A tyrosine, the only aromatic residue at the site considered here, lies in a loop of the target, MerR from Enterococcus faecalis, near helices bearing charged and aliphatic side chains. The binder is a nanobody, numbered sequentially along its chain. All structures and binding effects are computed, and none has been tested experimentally.

Target sequence: MTTRTNPYDPKNSNLIKIGSNLKRLRNKKKLSIETFSEKVSLSSKSISNYERGLNLISIESIIRIHESGLFEEYNLLDLFQILIIDVFDSSEK

Starting nanobody: QVQLQESGGGLVQPGGSLRLSCAASGSISSIYIMGWYRQPPGKQREWVATISIFGDARYADSVKGRFAISRDNAKNTVYLQMNDLKPEDTAVYYCNADSFDDDSWGQGTQVTVSS

This is the structural model for those sequences.
């Protein structure tokens, strides 16, 4: 806790949650940020910023992750569900 | 948290069939992306099949045409119908439910295909 009674911006909290779930997906493949970034054709800086909740992951980035073939178990909508929709549609999370 | 319980494993001859079931319970607030993975003896766990929240099924190439995944949302249960089983299908089969911030796995059920 950095300061006072309401230290968290709801937008920042959602970005942190999205980033955490992206990190979880990367860790399921047991890949470093560097190797993951290479496989999905994104910069390591972009992946690091997404995972830390500093930037909202773009639609293009999600599409690149899908097109990389790393997550053949998921279609594009599944990735959107995991990364975006579930973060905003959680009553118990 | 979501708890997963697999059942339906066993010993079967080549060419035979089995139907695996995975019942989800616990803190269920929405339909999950669910799937089946397997771990053959001495190998890493590998993806077998996934069913999306919208009911779209995807399969690993090695099982396409022989396995069918389905779900019964009223029972929070996912099934894997495995037909034309081969010795290389021998593995511990794990159910997976994937949602935000929660990657739940069942305990596994053994499938052995042997003559």
């Amino acid at each position: 806790m950095t300061t006072r009674t309401n230290p968290y911006d709801p937008k920042n909290s959602n970005l942190i949650k999205i980033g955490s779930n992206l990190k979880r997906l990367r860790n399921k493949k047991k890949l470093s940020i560097e190797t993951f970034s290479e496989k999905v054709s994104l910069s390591s800086k972009s992946i690091s910023n997404y995972e830390r909740g500093l930037n909202l992951i773009s639609i293009e980035s999600i599409i690149r992750i899908h097109e990389s073939g790393l997550f053949e178990e998921y279609n594009l909508l599944d990735l959107f569900q995991i990364l975006i929709i579930d973060v905003f549609d959680s009553s118990e999370k | 948290q979501v708890q997963l319980q697999e059942s339906g494993g066993g010993l079967v001859q080549p060419g035979g069939s089995l139907r695996l079931s995975c019942a989800a319970s616990g803190s269920i607030s929405s339909i999950y992306i669910m799937g089946w993975y397997r771990q053959p003896p001495g190998k890493q766990r590998e993806w077998v099949a996934t069913i999306s929240i919208f009911g779209d099924a995807r399969y690993a190439d090695s099982v396409k045409g022989r396995f069918a995944i389905s779900r019964d949302n009223a029972k929070n249960t996912v099934y894997l119908q495995m037909n034309d089983l081969k010795p290389e299908d021998t593995a511990v089969y794990y159910c997976n439910a994937d949602s935000f911030d929660d990657d739940s796995w069942g305990q596994g059920t053994q499938v052995t295909v042997s003559s």

Each variant edits the reference, the best design so far. Initially this is the starting nanobody, which the modelling cannot place reliably.

## Position 103

D103→N in CDR3 is predicted to leave binding essentially unchanged. Neither the acid nor its neutral amide gives a dependable pose, so the comparison says little about charge here.

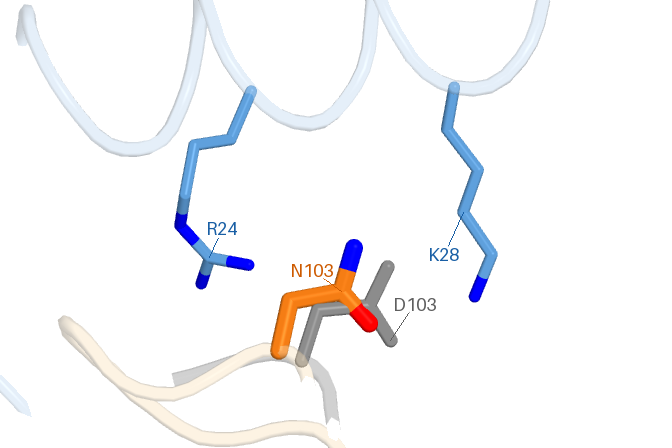
D103→N near target R24 and K28, with the old side chain gray, the new one orange and target residues blue. Each close-up shows one of several predicted models, with close polar atoms joined by dashes; the text goes by what most predictions agree on, which may be fewer bonds.

## Positions 54 and 98

F54→V/D98→E, in CDR2 and CDR3, is predicted to improve binding and becomes the reference. A defined pose emerges: E98 forms salt bridges with target R24 and K28, hydrogen-bonds to Y74 and packs against Y74 and I82. V54 makes no consistent contact. Glutamate's longer reach is a plausible cause, although neither edit is tested alone.

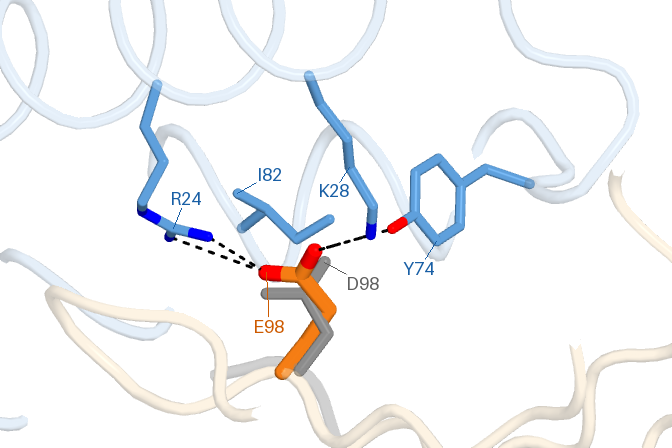
D98→E with target R24, K28, Y74 and I82.

## Positions 32 and 103

Y32→L/D103→V is predicted to impair binding severely. In the reference, Y32 of CDR1 rests against target Q81 and D86, while D103 pairs with R24 and K28. The variant has no reliable pose, perhaps because valine cannot complement those positive charges, though losing the ring may also matter.

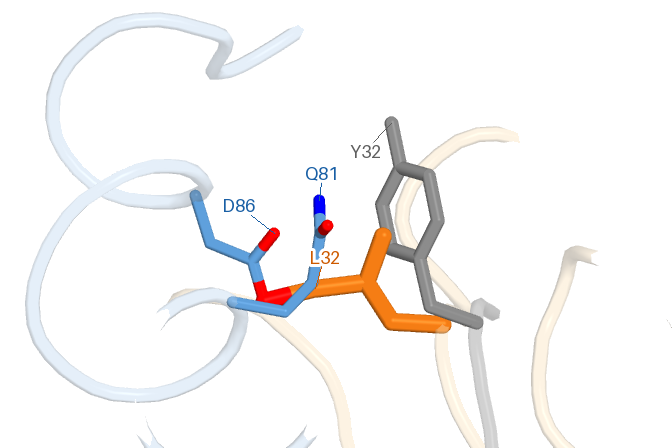
Y32→L with target Q81 and D86.

## Position 102

With D102→E in CDR3, predicted binding hardly changes. Aspartate grazes target N21 and R24, and glutamate grazes only R24, suggesting a peripheral position.

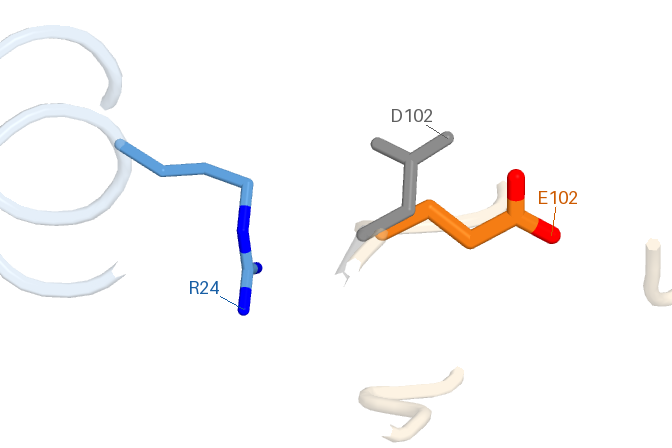
D102→E beside target R24.

## Position 32

Y32→F has no appreciable predicted effect on binding. The ring still meets target Q81 and D86 and adds I82, so the hydroxyl appears dispensable. Meanwhile, binder I33 loses target I82, and binder F100 loses its backbone hydrogen bond to N21.

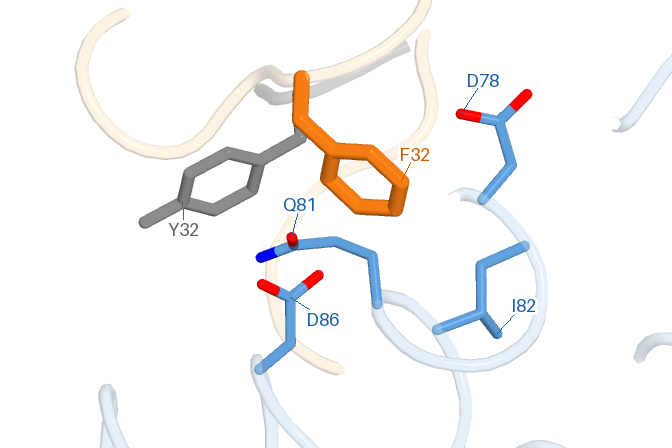
Y32→F with target D78, Q81, I82 and D86.

## Position 100

F100→G in CDR3 is predicted to improve binding and is carried forward. Packing against target D86 and S90 disappears, while the backbone hydrogen bond to N21 remains. The phenyl ring may suit this polar surface poorly, and glycine may let the loop settle more easily.

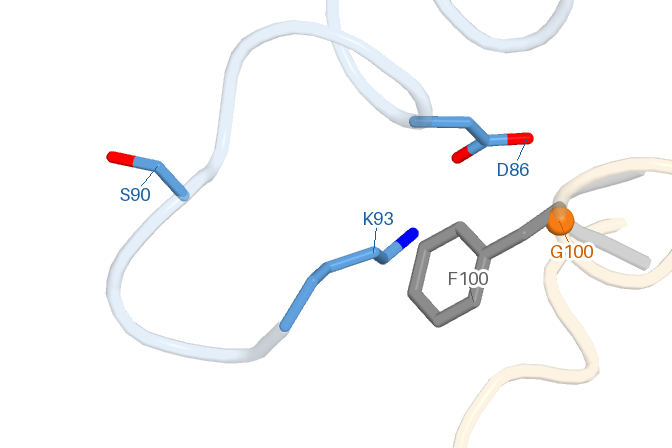
F100→G with target D86, S90 and K93.

## Position 53

Predicted binding improves with I53→V in CDR2, giving a new reference. Isoleucine has no stable contact, whereas valine packs against target Q81. Binder V54 also reaches target L77, and G100 gains a backbone hydrogen bond to D86, although E98 loses its bond to Y74 and W105 leaves K28. The smaller side chain seems to allow a different seating.

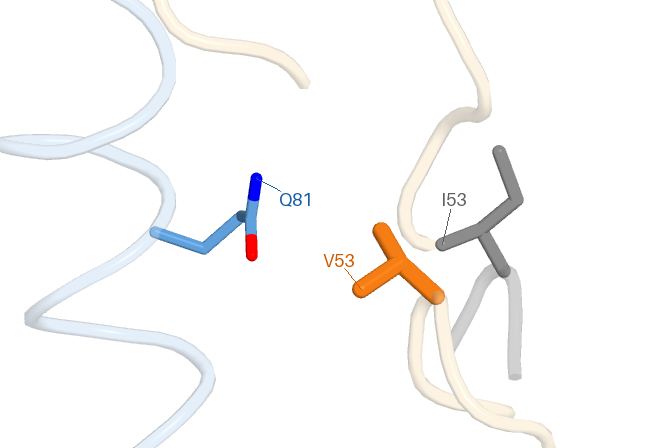
I53→V beside target Q81.

## Positions 50 and 103

T50→N/D103→I is predicted to impair binding sharply. The reference hydrogen-bonds to the backbone of target E73 through T50 of CDR2, and its D103 lies against R24 and pairs with K28. The variant cannot be placed with confidence. An aliphatic residue at 103 again accompanies a lost pose, but the edit at 50 could share responsibility.

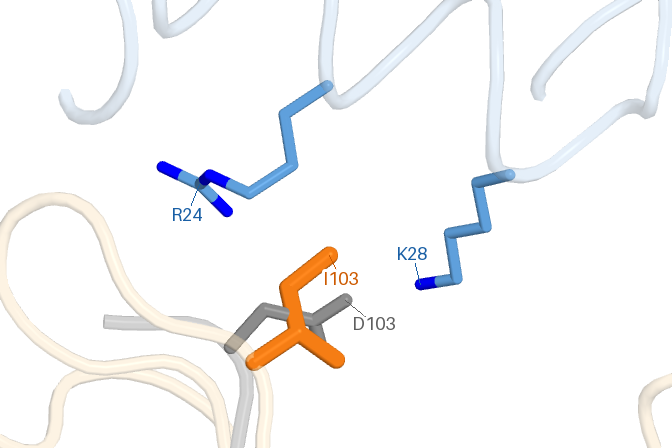
D103→I with target R24 and K28.

## Positions 100, 101 and 102

G100→S/D101→V/D102→E, all in CDR3, is predicted to impair binding. S100 touches target D86 but lacks glycine's backbone hydrogen bonds to N21 and D86. V101 gives up a salt bridge with target K17 and, like E102, only brushes R24. Since D102→E alone is neutral in an earlier reference, the other two edits are likelier causes.

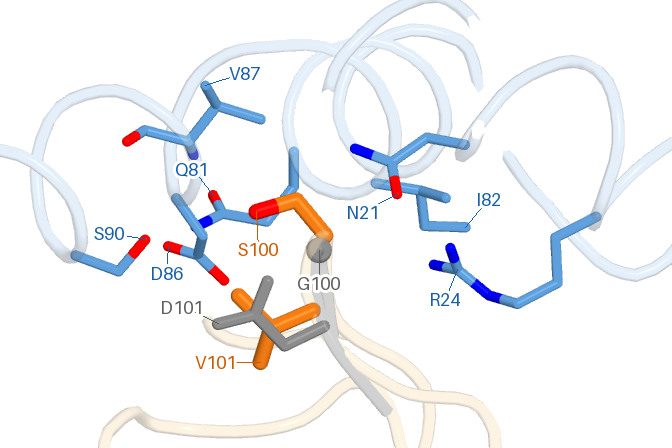
G100→S/D101→V with target N21, R24, Q81, I82, D86, V87 and S90.

## Positions 99 and 101

For S99→P/D101→E in CDR3, the prediction is impaired binding. Proline packs against target D86 without serine's backbone hydrogen bond to R24. E101 keeps the charge but loses the salt bridge to K17. Contacts also shift in CDR2, suggesting that the loop changes, perhaps proline's rigidity, reposition the binder.

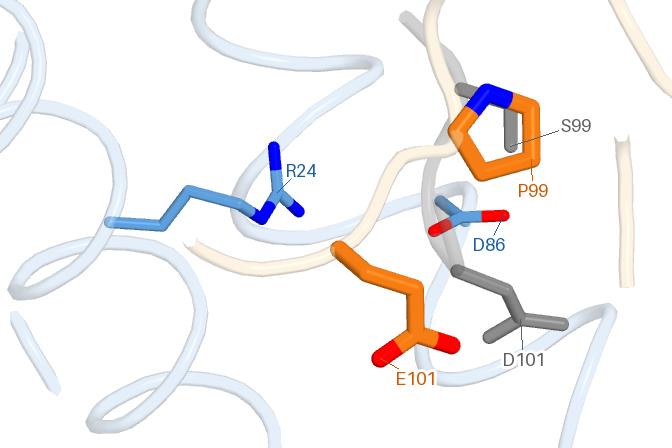
S99→P/D101→E with target R24 and D86, the old binder overlaid on the new pose.

## Position 33

I33→L in CDR1 is predicted to impair binding greatly. Isoleucine packs against target Y74, D78, Q81 and I82, while leucine retains only the first two. Binder E98 also loses target I82, and V54 loses L77, although framework Y37 gains a hydrogen bond to K28. The two side chains are isomers, so branching probably governs the fit.

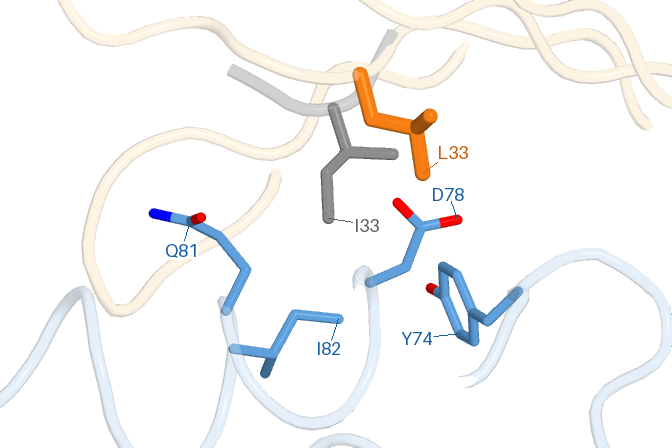
I33→L with target Y74, D78, Q81 and I82.

## Positions 99 and 101

A large impairment of binding is predicted for S99→F/D101→F. F99 finds no lasting contact, and the backbone hydrogen bond to target R24 is lost. F101 packs against K17 and V87 in place of the salt bridge, and binder G100 loses its bond to target D86. Two bulky rings may crowd this polar region.

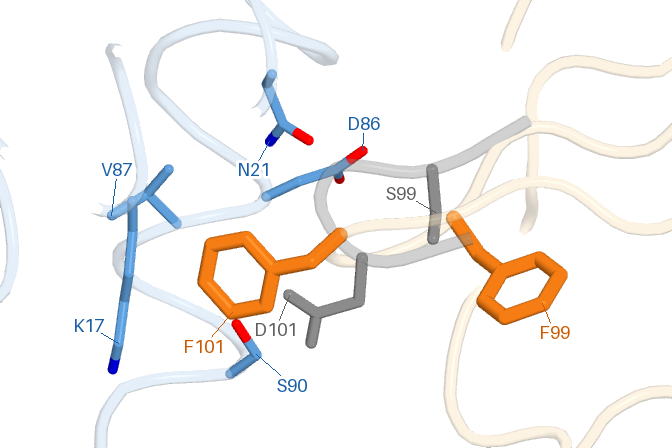
S99→F/D101→F with target K17, N21, D86, V87 and S90.

## Positions 99 and 101

S99→K/D101→S is predicted to improve binding, and the variant becomes the reference. K99 packs against target D86, where its positive charge may help, although no salt bridge is seen. The backbone hydrogen bond to target N21 passes from G100 to S101, and E98 regains its bond to Y74. Position 99's bond to R24 and position 101's salt bridge with K17 both vanish, so losing them is unlikely to explain the earlier setbacks fully.

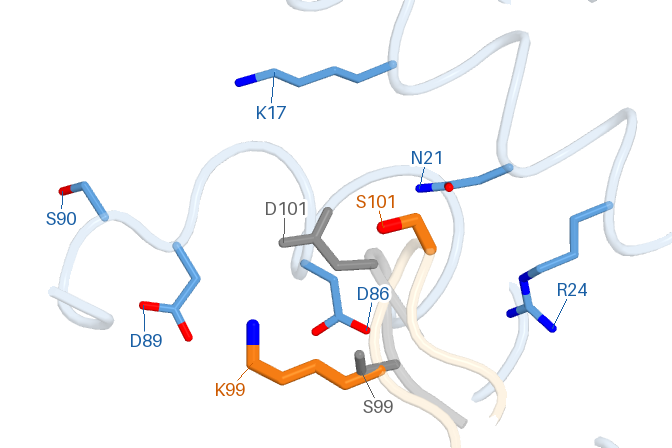
S99→K/D101→S with target K17, N21, R24, D86, D89 and S90.

## Positions 29, 102 and 103

S29→I/D102→E/D103→E improves predicted binding, and all three edits are retained. Position 29 in CDR1 still has no consistent contact, E102 skims target R24, and E103 preserves the salt bridges with R24 and K28. The only other change is a lost hydrogen bond from binder N96 to target K28, so the contacts do not explain the gain.

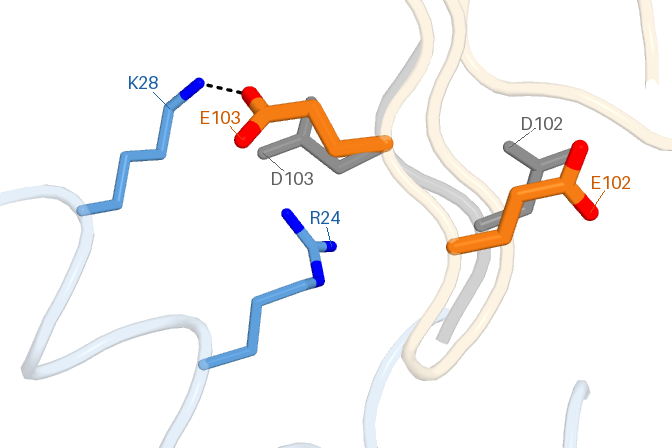
D102→E/D103→E with target R24 and K28.

## Positions 33 and 100

I33→V/G100→S is predicted to impair binding markedly. Valine keeps target D78 and I82 and adds Y74, but loses Q81, as leucine does. S100 preserves the backbone hydrogen bonds that glycine now makes to R24 and D86. Binder Y37 loses its bond to target K28. Poorer filling at 33 may be responsible, but serine's contribution cannot be separated.

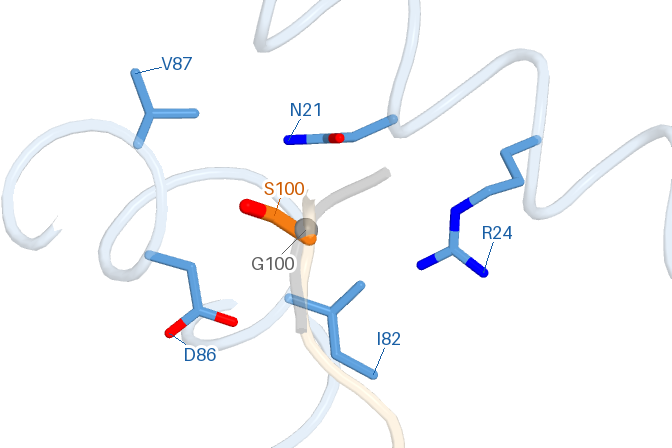
G100→S with target N21, R24, I82, D86 and V87.

## Positions 33 and 98

Binding is predicted to be impaired by I33→H/E98→L. Histidine keeps isoleucine's packing partners, adds target Y74 and hydrogen-bonds to D78. L98 packs against R24, Y74 and I82 but forfeits both salt bridges and the hydrogen bond to Y74. Added packing apparently cannot replace the carboxylate, though histidine may itself carry a cost.

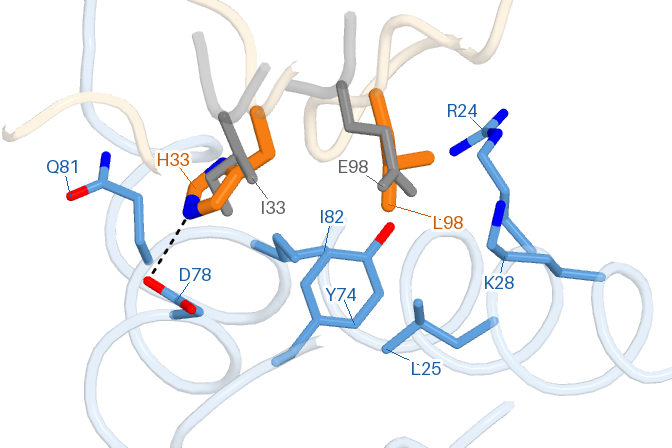
I33→H/E98→L with target R24, L25, K28, Y74, D78, Q81 and I82.

## Positions 98 and 101

E98→D/S101→E is predicted to impair binding. Aspartate still pairs with target R24 and hydrogen-bonds to Y74, but no longer bridges to K28. E101 keeps the backbone bond to N21. The shorter reach at 98 is a likely cause, although the added charge at 101 may contribute.

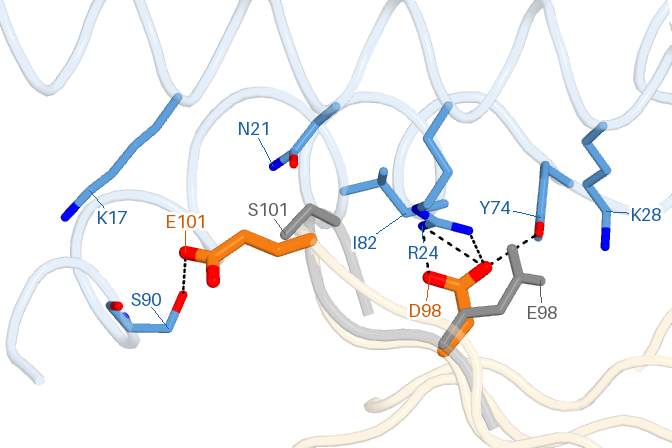
E98→D/S101→E with target K17, N21, R24, K28, Y74, I82 and S90.

## What the target asks of a binder

The best design carries S29→I/I53→V/F54→V/D98→E/S99→K/F100→G/D101→S/D102→E/D103→E. It has a confidently modelled interface and is predicted to bind far better than the start.

Final nanobody: QVQLQESGGGLVQPGGSLRLSCAASGSIISIYIMGWYRQPPGKQREWVATISVVGDARYADSVKGRFAISRDNAKNTVYLQMNDLKPEDTAVYYCNAEKGSEESWGQGTQVTVSS

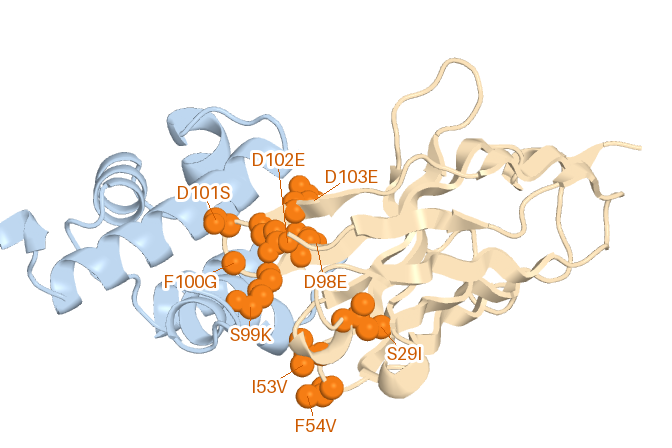
The final complex, with the target pale blue, the binder pale orange and side chains that differ from the start as orange spheres.

The predictions favor two acids facing target R24 and K28: glutamate at binder position 98, which also hydrogen-bonds to Y74, and glutamate or aspartate at 103. They favor isoleucine at 33 against target D78, Q81 and I82, and valines at 53 and 54 against Q81 and L77. In CDR3, K99 meets target D86, while the small G100 and S101 offer backbone hydrogen bonds to N21, R24 and D86. The unchanged binder residues Y37, W47, T50 and R58 complete the interface with target K28 and the loop from E72 to N75.

The clearest edit to avoid is leucine at 33. Combined edits also argue against valine or histidine there, aliphatic residues at 98 or 103, aspartate at 98, proline at 99, serine at 100 and paired aromatic rings at 99 and 101.